The target was a LuxR family transcriptional regulator from Pseudomonas: MVIHCQLSISPIIWDEELFRDTPEIWAGNQANGLNYGWSQSVHDTKGVVSILSLARSCPPLTEDEFEDKAAGVLWLCNQLHTSMTTRYLPRHVEQAQPHRLSARESEVLKWTAEGKTAFDIGMILSLTTRTVNFHISSAIRKMGANNKTSAVVIATKSGLL

The starting design was a 75-residue minibinder: QSFFFRFRHGGEDVLVFQMAPPGDAESLEALRRRALAEQLERALRSSGDYVEAAVDDPEVEAEVRRLVRRALDSQ

In silico complex, binder last:
């Protein structure tokens, strides 16, 4: 369980084997009415990990219910992660105008809008792929976006590209 | 940091959210163990059809309630 969760964002349904290294937690869960559950994780580029667990005493989780709720649980996990990291991580002093991008961020976002990969952008700008990805992540944060596609849309509508 | 929520959805469901910032020495499994222990403590004291946050921060509690309510309304 631990190795899978460290390397995966897939949800995990609880069972006794999952808790084999901590059987006291499993037993405590059973005794307190947390008999059926699952966990969803989110890992971000800053190394922050969030885990959302949902549990109940009954009924057991069916495959149909799991499939019906999986997208909503993932959405909620991401929303909570974003909201809580914003509140509990040390704030950087961002520019007073949140729609300001550095010259490199603007260049990288412009090429992203034209469909270039981070590797392609690195070739164009003589930067490593890692450096390009750093600028993309910074631009996403500065635009208040959830991903690069949203960042491009916001930046374009704001006249920054 | 750990946040604890309880809500009703066809039964008495419990929801726990945990977040580990960078540099935390705790493993993913340790985070899950801590959340479940906090959940047990809160479950013994909770009732009703709403989220109960296990954090002494009213603004966090309000934000959590808002997000959970939106998720329930989309169901």
């Amino acid at each position: 369980m631990v190795i899978h969760c460290q390397l995966s964002i897939s949800p995990i349904i609880w069972d006794e084997e999952l808790f084999r290294d901590t059987p006291e937690i499993w037993a405590g869960n059973q005794a307190n009415g947390l008999n059926y559950g699952w966990s969803q994780s989110v890992h971000d580029t800053k190394g922050v990990v969030s885990i959302l667990s949902l549990a109940r005493s009954c009924p057991p989780l069916t495959e149909d219910e799991f499939e019906d709720k999986a997208a909503g649980v993932l959405w909620l996990c991401n929303q909570l992660h974003t909201s809580m990291t914003t509140r509990y991580l040390p704030r950087h002093v961002e520019q007073a105008q949140p729609h300001r991008l550095s010259a490199r961020e603007s260049e990288v976002l412009k090429w992203t809008a034209e469909g270039k990969t981070a590797f392609d952008i690195g070739m164009i700008l003589s930067l490593t792929t890692r450096t390009v990805n750093f600028h993309i992540s910074s631009a996403i944060r500065k635009m208040g976006a959830n991903n690069k596609t949203s960042a491009v849309v916001i930046a374009t509508k704001s006249g920054l590209l | 940091q750990s946040f604890f929520f309880r809500f009703r959805h066809g039964g008495e469901d419990v929801l726990v959210f945990q977040m580990a910032p960078p540099g935390d020495a705790e493993s993913l499994e340790a985070l899950r163990r801590r959340a479940l222990a906090e959940q047990l403590e809160r479950a013994l004291r909770s009732s009703g059809d709403y989220v109960e946050a296990a954090v002494d921060d009213p603004e966090v509690e309000a934000e959590v309630r808002r997000l959970v309510r939106r998720a329930l309304d989309s169901q």

All structures and binding changes described here came from a computer model's prediction for each variant, and none was measured.

The site centered on a target strand running from G47 to R56, which paired backbone to backbone with the binder's second strand. On one side, the binder's first helix lay against target W14, F19, I25 and L34. On the other, its second helix followed a target helix bearing W75, L76, L80, M84 and Y88. Each mutant was compared with the parent, the best design up to that point.

## Mutant 1: L72F

Binder L72, in the second helix, had no consistent contact with the target. Swapping in L72F was predicted to leave it a stronger binder. F72 rested against target K69, V73 and L76, and neighboring binder A71 gained a contact with target G72. The larger ring probably reached a mostly nonpolar surface that leucine could not. This mutant became the parent.

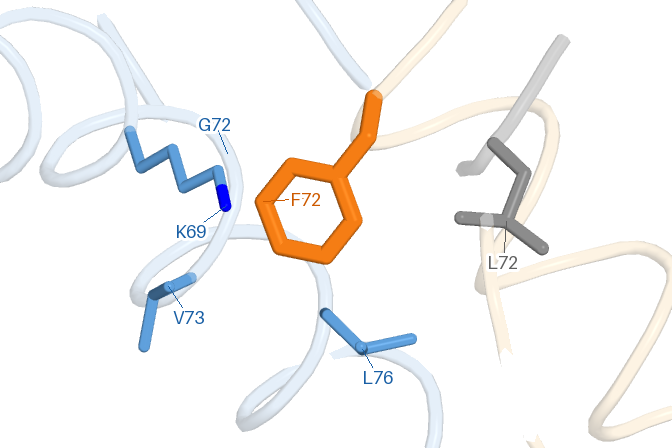
Close-up of L72F with target K69, G72, V73 and L76, showing the old side chain in gray, the new one in orange and target residues in blue. Each close-up shows one of several predicted models, with close polar atoms joined by dashes; a bond that most other predictions lack is treated as absent in the text.

## Mutant 2: L44Q and S47P

Neither binder L44, in the first helix, nor S47, in a nearby loop, held any lasting target contact. The sequence containing L44Q and S47P was predicted to bind much more tightly. Q44 hydrogen-bonded to target N29 and the backbone of I25, and lay against G28 and N32, while P47 stayed off the target. An amide plausibly suited this polar patch better than leucine, but proline may also have stiffened the loop, so the credit could not be divided. Both mutations were carried forward.

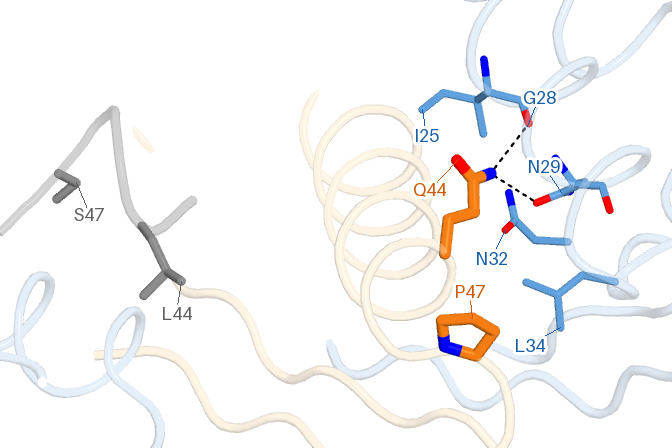
L44Q and S47P with target I25, G28, N29, N32 and L34, the old binder overlaid on the new pose.

## Mutant 3: S46A

Binder S46 sat in the same loop, without regular contact with the target. The S46A variant was computed to bind better. Alanine did not engage the target either, so the contacts offered no explanation. The mutation joined the parent.

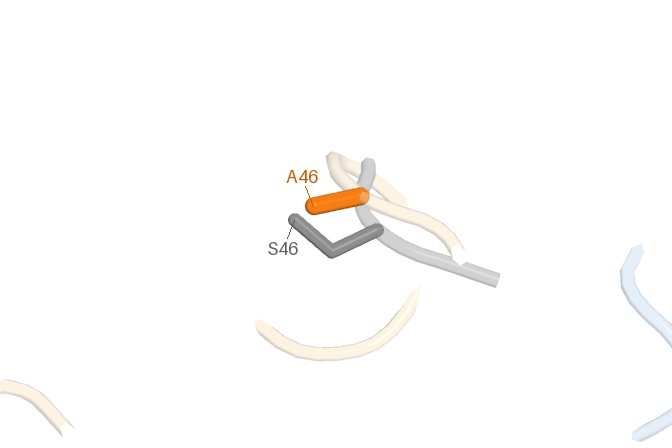
S46A, with no target residue near enough to be drawn.

## Mutant 4: V55A

Binder V55, in a loop, leaned on target Y88 and hydrogen-bonded to it through its own backbone. By the model's reckoning, V55A was a weaker binder than the parent. Alanine still touched Y88, but the hydrogen bond disappeared and the binder moved. Binder D13 lost its salt bridge to target R56, which E12 took over, and binder F5 left target L80. Valine's branched side chain may have held the loop in place. The parent was kept.

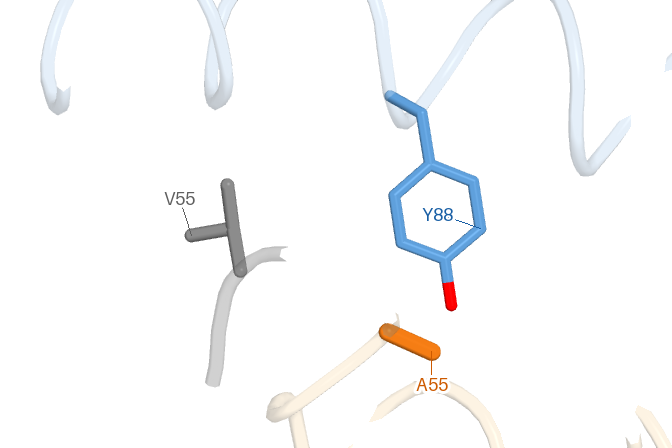
V55A with target Y88, the old binder overlaid on the new pose.

## Mutant 5: F72Y

In the parent, binder F72 lay against target G72 and V73. In the modelled complex, F72Y was an affinity-reducing change. Tyrosine left those residues and only grazed target L54. Its hydroxyl was probably hard to accommodate on the nonpolar surface that phenylalanine had occupied. F72 stayed.

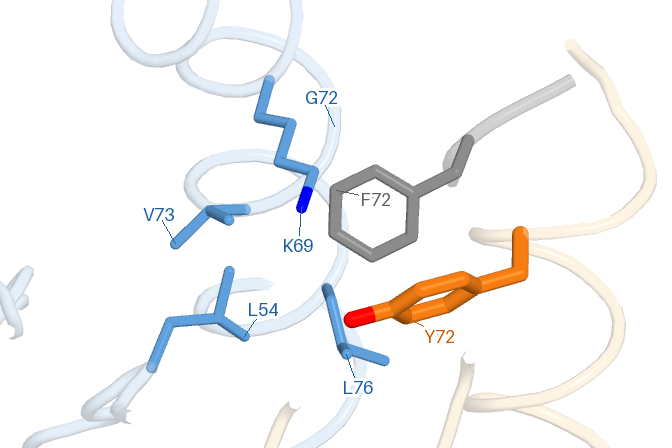
F72Y with target L54, K69, G72, V73 and L76.

## Mutant 6: Q39F

Binder Q39, in the first helix, hydrogen-bonded to target S53 and the backbone of I51. Swapping in Q39F left a far weaker binder in the prediction. Phenylalanine touched target L34 but could make neither bond, and binder F17, A35 and L36 all lost target I51. The ring likely left polar groups unpartnered and crowded the helix away from the strand. The mutation was dropped.

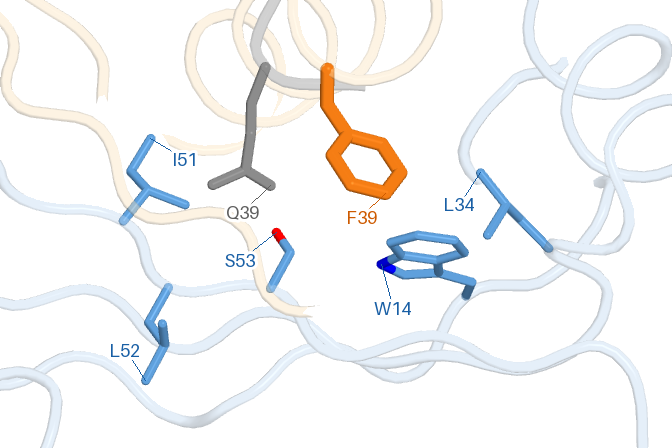
Q39F with target W14, L34, I51, L52 and S53.

## Mutant 7: M19S

Binder M19, in the second strand, nestled among target V48, M84, T85 and L89. The sequence containing M19S was expected to bind much more loosely. Serine lost that packing, and the binder moved as in V55A. S19 made the backbone bond to target V49 that had belonged to binder A20, suggesting that the strand had slipped by a residue. The long nonpolar methionine probably anchored the pairing, and it was retained.

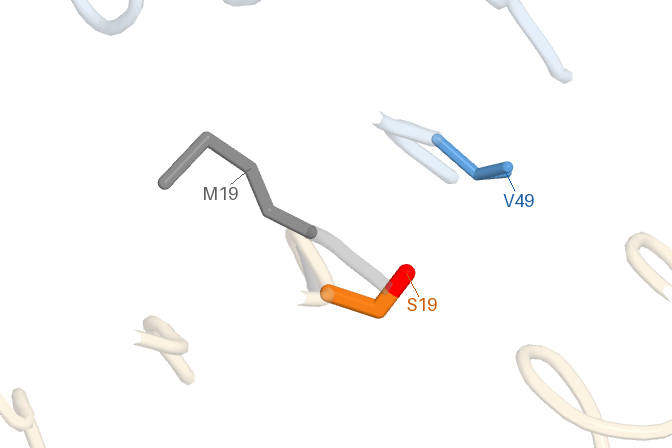
M19S with target V49, the old binder overlaid on the new pose.

## Mutant 8: A37G and F72Q

Binder A37, in the first helix, only brushed target T22 and I25, while F72 covered target G72 and V73. The double mutant was predicted to bind far worse. The binder repositioned, with G37 skimming target N32 and Q72 finding no stable partner. Glycine tends to destabilize helices, and glutamine is a poor match for a nonpolar surface, so either or both could have been responsible. Neither was kept.

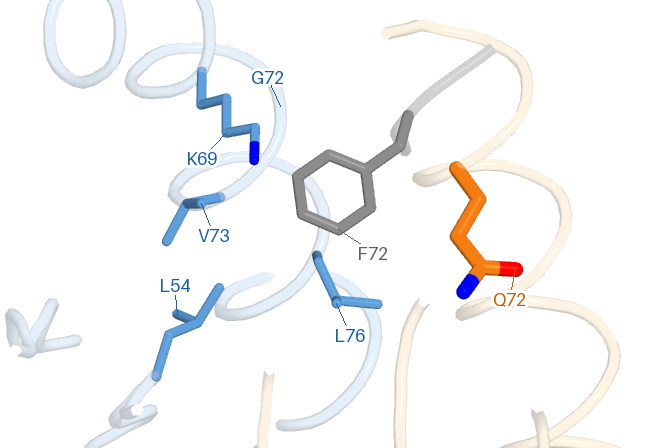
F72Q with target L54, K69, G72, V73 and L76.

## Mutant 9: Q18N and R70E

Binder Q18, in the second strand, shared a backbone hydrogen bond with target I51, and R70, in the second helix, lay on target W75. By the model's reckoning, this variant was about as good a binder as the parent. N18 and E70 preserved both contacts, although binder V55 lost its bond to target Y88. A shorter amide could evidently support the same backbone pairing, but the pair might have concealed opposing effects. The parent was unchanged.

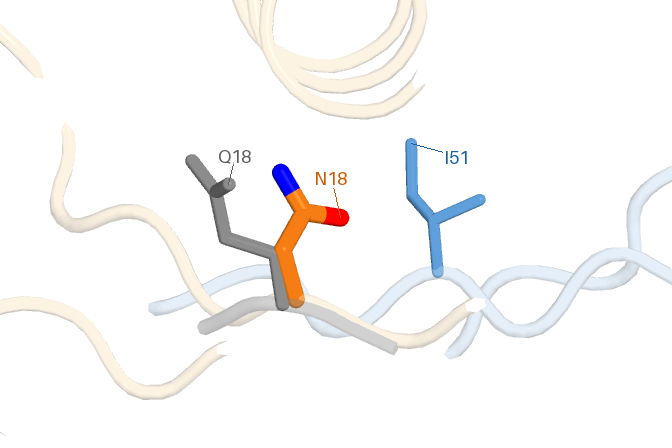
Q18N with target I51, the old binder overlaid on the new pose.

## Mutant 10: Q44F

Binder Q44 hydrogen-bonded to target N29 and the I25 backbone, and touched G28 and N32. Q44F was computed to be a strongly affinity-reducing change. Phenylalanine made only glancing contact with target N32, G33 and L34, and binder F17, A35 and L36 again lost target I51. As neither leucine nor phenylalanine had settled here, the patch appeared to favor a hydrogen-bonding side chain. Q44 remained.

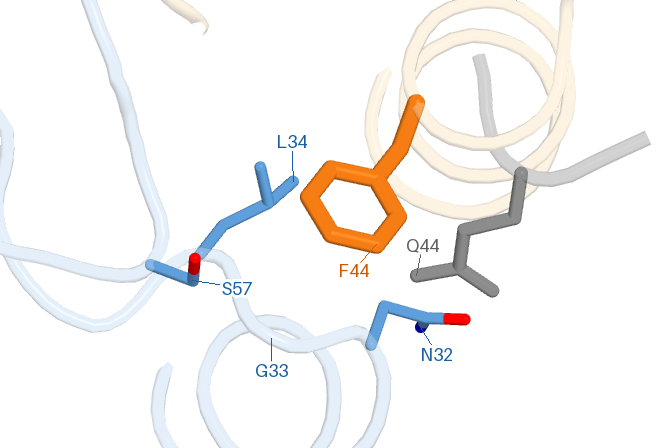
Q44F with target N32, G33, L34 and S57, the old binder overlaid on the new pose.

## Mutant 11: E12I

Binder E12, in the loop before the second strand, lightly touched target A55 through C58. Swapping in E12I was predicted to weaken binding. I12 settled on target L54 as the binder moved. Binder D13 gave up its salt bridge to target R56 and took on V14's former contacts with target L34 and A55. The new hydrophobic contact may have drawn the strand out of register. The mutation was set aside.

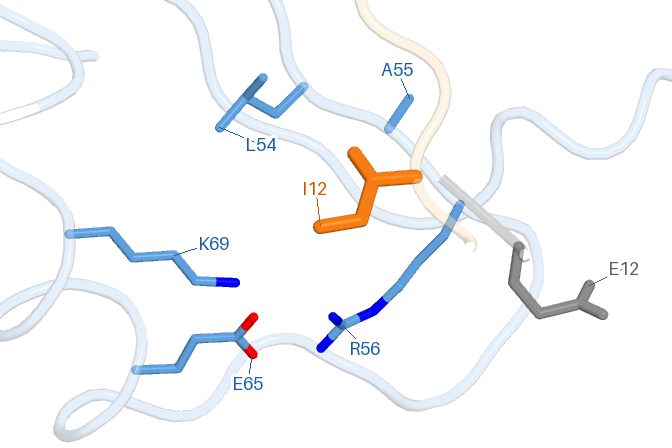
E12I with target L54, A55, R56, E65 and K69, the old binder overlaid on the new pose.

## Mutant 12: A20R and R33L

Binder A20, in the second strand, paired with the backbone of target V49, and R33, in the first helix, hydrogen-bonded to the backbone of target L18. The sequence containing A20R and R33L bound more loosely in the model. R20 rested on target V48 and L33 on target L18, but both hydrogen bonds were gone, and the binder moved as in V55A. Arginine may have crowded the strand, and leucine had no side-chain donor, but their effects could not be separated. The parent stood.

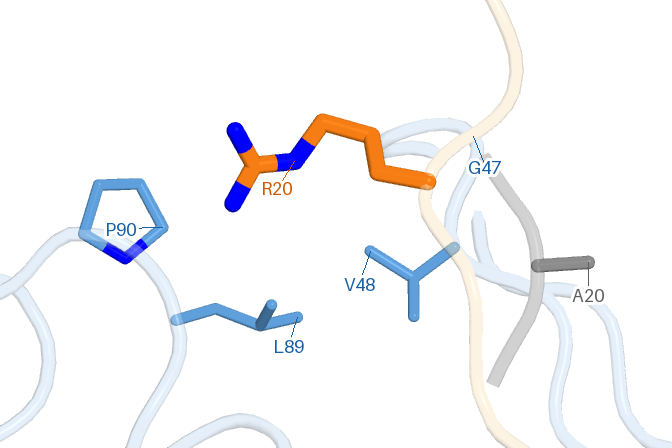
A20R with target G47, V48, L89 and P90, the old binder overlaid on the new pose.

## Mutant 13: L36V

Binder L36, in the first helix, sat against target F19 and I51. The L36V variant was expected to bind worse. Valine touched the same residues, though binder L40 lost target I25, and binder A53 and V55 lost interactions with target Y88. Shorter and less suited to a helix, valine probably filled the space less well. L36 was kept.

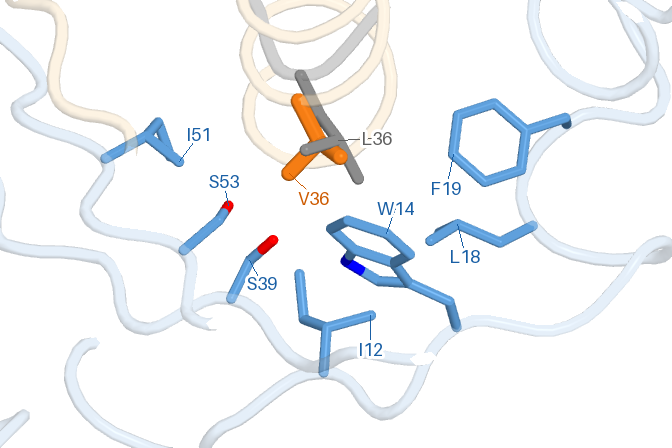
L36V with target I12, W14, L18, F19, S39, I51 and S53.

## Mutant 14: R70E

Binder R70, which lay on target W75, was now mutated alone. By the model's reckoning, R70E was a weaker binder than the parent. Glutamate still touched W75, and the bond from binder V55 to target Y88 was again lost. A positive side chain generally suits the face of a tryptophan ring better than a negative one, which may explain the result. Q18N may therefore have offset this cost in the earlier pair, though it was never tried alone. R70 stayed.

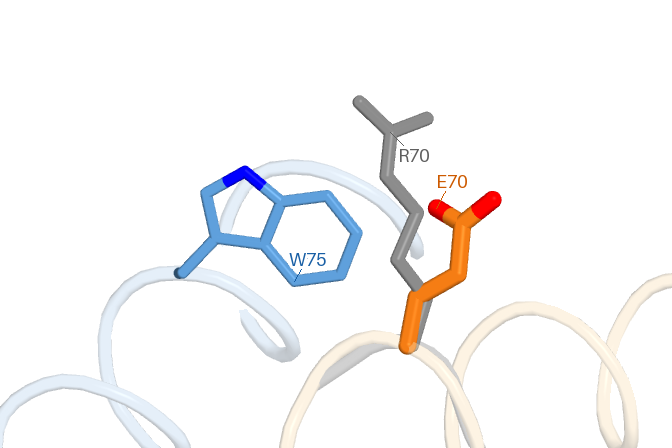
R70E with target W75.

## Mutant 15: Q18L

Binder Q18 contributed a backbone hydrogen bond to target I51. Q18L was modelled as an affinity-reducing change. The bond vanished, the binder moved, and leucine took up target V48, M84 and L89, which had been partners of binder M19. Whereas glutamine and asparagine had preserved the pairing, a hydrophobic residue here seemed to compete for its neighbor's pocket. The mutation was not carried forward.

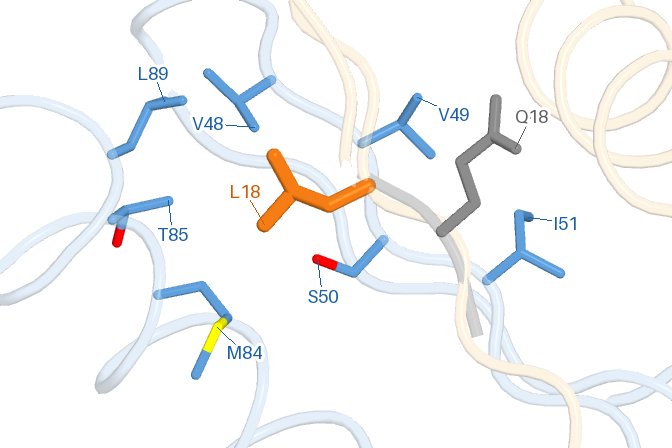
Q18L with target V48, V49, S50, I51, M84, T85 and L89.

## Mutant 16: A71L

Binder A71, in the second helix, fitted against target G72, W75 and L76. Swapping in A71L was predicted to leave a much weaker binder. Leucine kept G72 and L76 but lost W75, and the binder moved as in V55A. The helices probably approached too closely here to admit the extra bulk. A71 was retained.

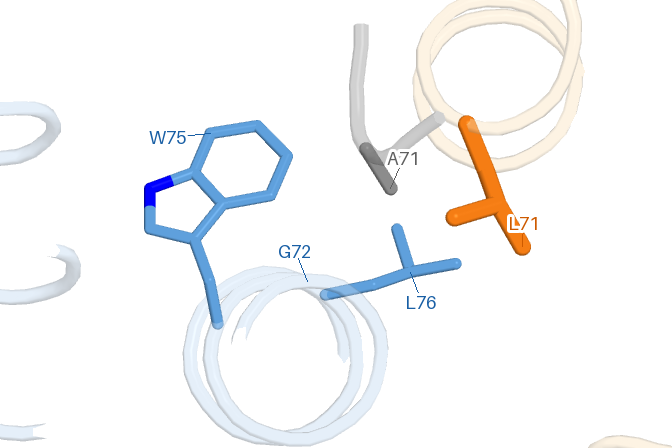
A71L with target G72, W75 and L76.

## Mutant 17: A35G and A37G

In the first helix, binder A35 touched target I51, while A37 lay just within reach of target T22 and I25. The sequence containing A35G and A37G was predicted to bind much more loosely. The model could not place this binder reliably, so no new contacts could be trusted. Two nearby glycines may have loosened the helix, but neither could be singled out. Both were discarded.

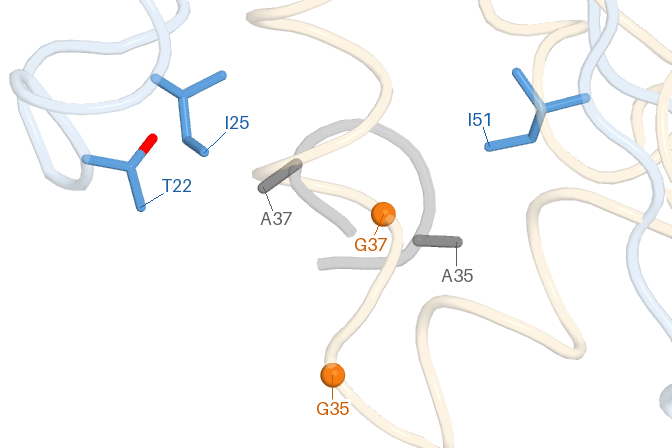
A35G and A37G with target T22, I25 and I51, the variant overlaid on the earlier design's pose.

## Mutant 18: S2G

Binder S2, in the N-terminal loop, had no persistent target contact. The S2G variant was computed to bind far worse. Glycine made none either, but binder F17 lost target I51, and binder A53 and V55 lost interactions with target Y88. Added flexibility beside the first strand was a possible cause, though the contacts did not explain so large an effect. The parent was kept.

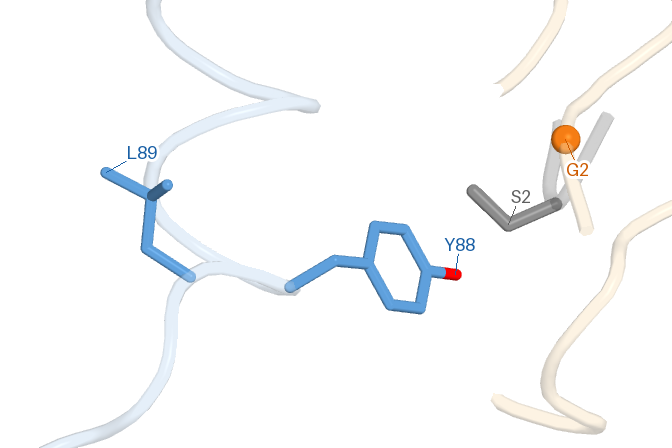
S2G with target Y88 and L89.

## The best design

Mutant 3, carrying L44Q, S46A, S47P and L72F, was the best overall. Its interface was modelled with confidence, and it was predicted to bind far better than the starting design.

Its sequence was: QSFFFRFRHGGEDVLVFQMAPPGDAESLEALRRRALAEQLERAQRAPGDYVEAAVDDPEVEAEVRRLVRRAFDSQ

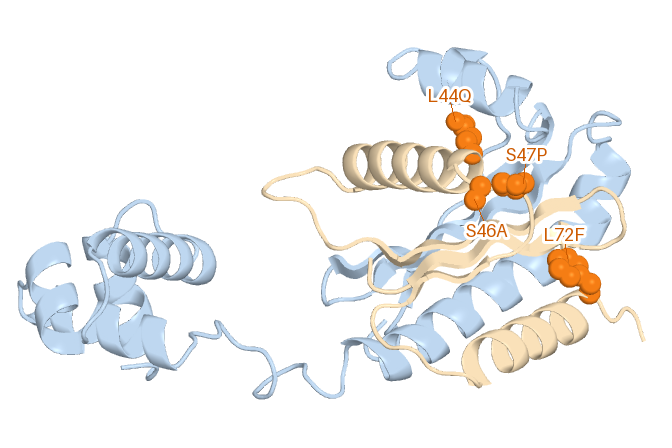
The whole final complex, with the target in pale blue, the binder in pale orange and side chains that differ from the start as orange spheres.

## What the predictions favored

The predictions favored a binder strand held in register along target V49 to A55. That arrangement had a long nonpolar side chain at binder position 19, among target V48, M84, T85 and L89, polar residues at 12 and 18, and a salt bridge from binder D13 to target R56.

In the first helix, they favored glutamine at 39 for target S53 and the I51 backbone, glutamine at 44 for target N29 and the I25 backbone, and leucine at 36 against target F19 and I51. In the second, they favored a small alanine at 71, phenylalanine at 72 over target G72 and V73, and arginine rather than glutamate at 70 beside target W75. Valine at 55 was preferred to alanine against target Y88.

The changes to avoid were aromatic rings in place of the hydrogen-bonding glutamines, smaller side chains at 19, 36 or 55, bulk at 71, polar groups at 72, and hydrophobic residues that could pull the strand out of register. Every mutant that introduced glycine was also predicted to bind far worse, even one whose mutated residue lay off the interface.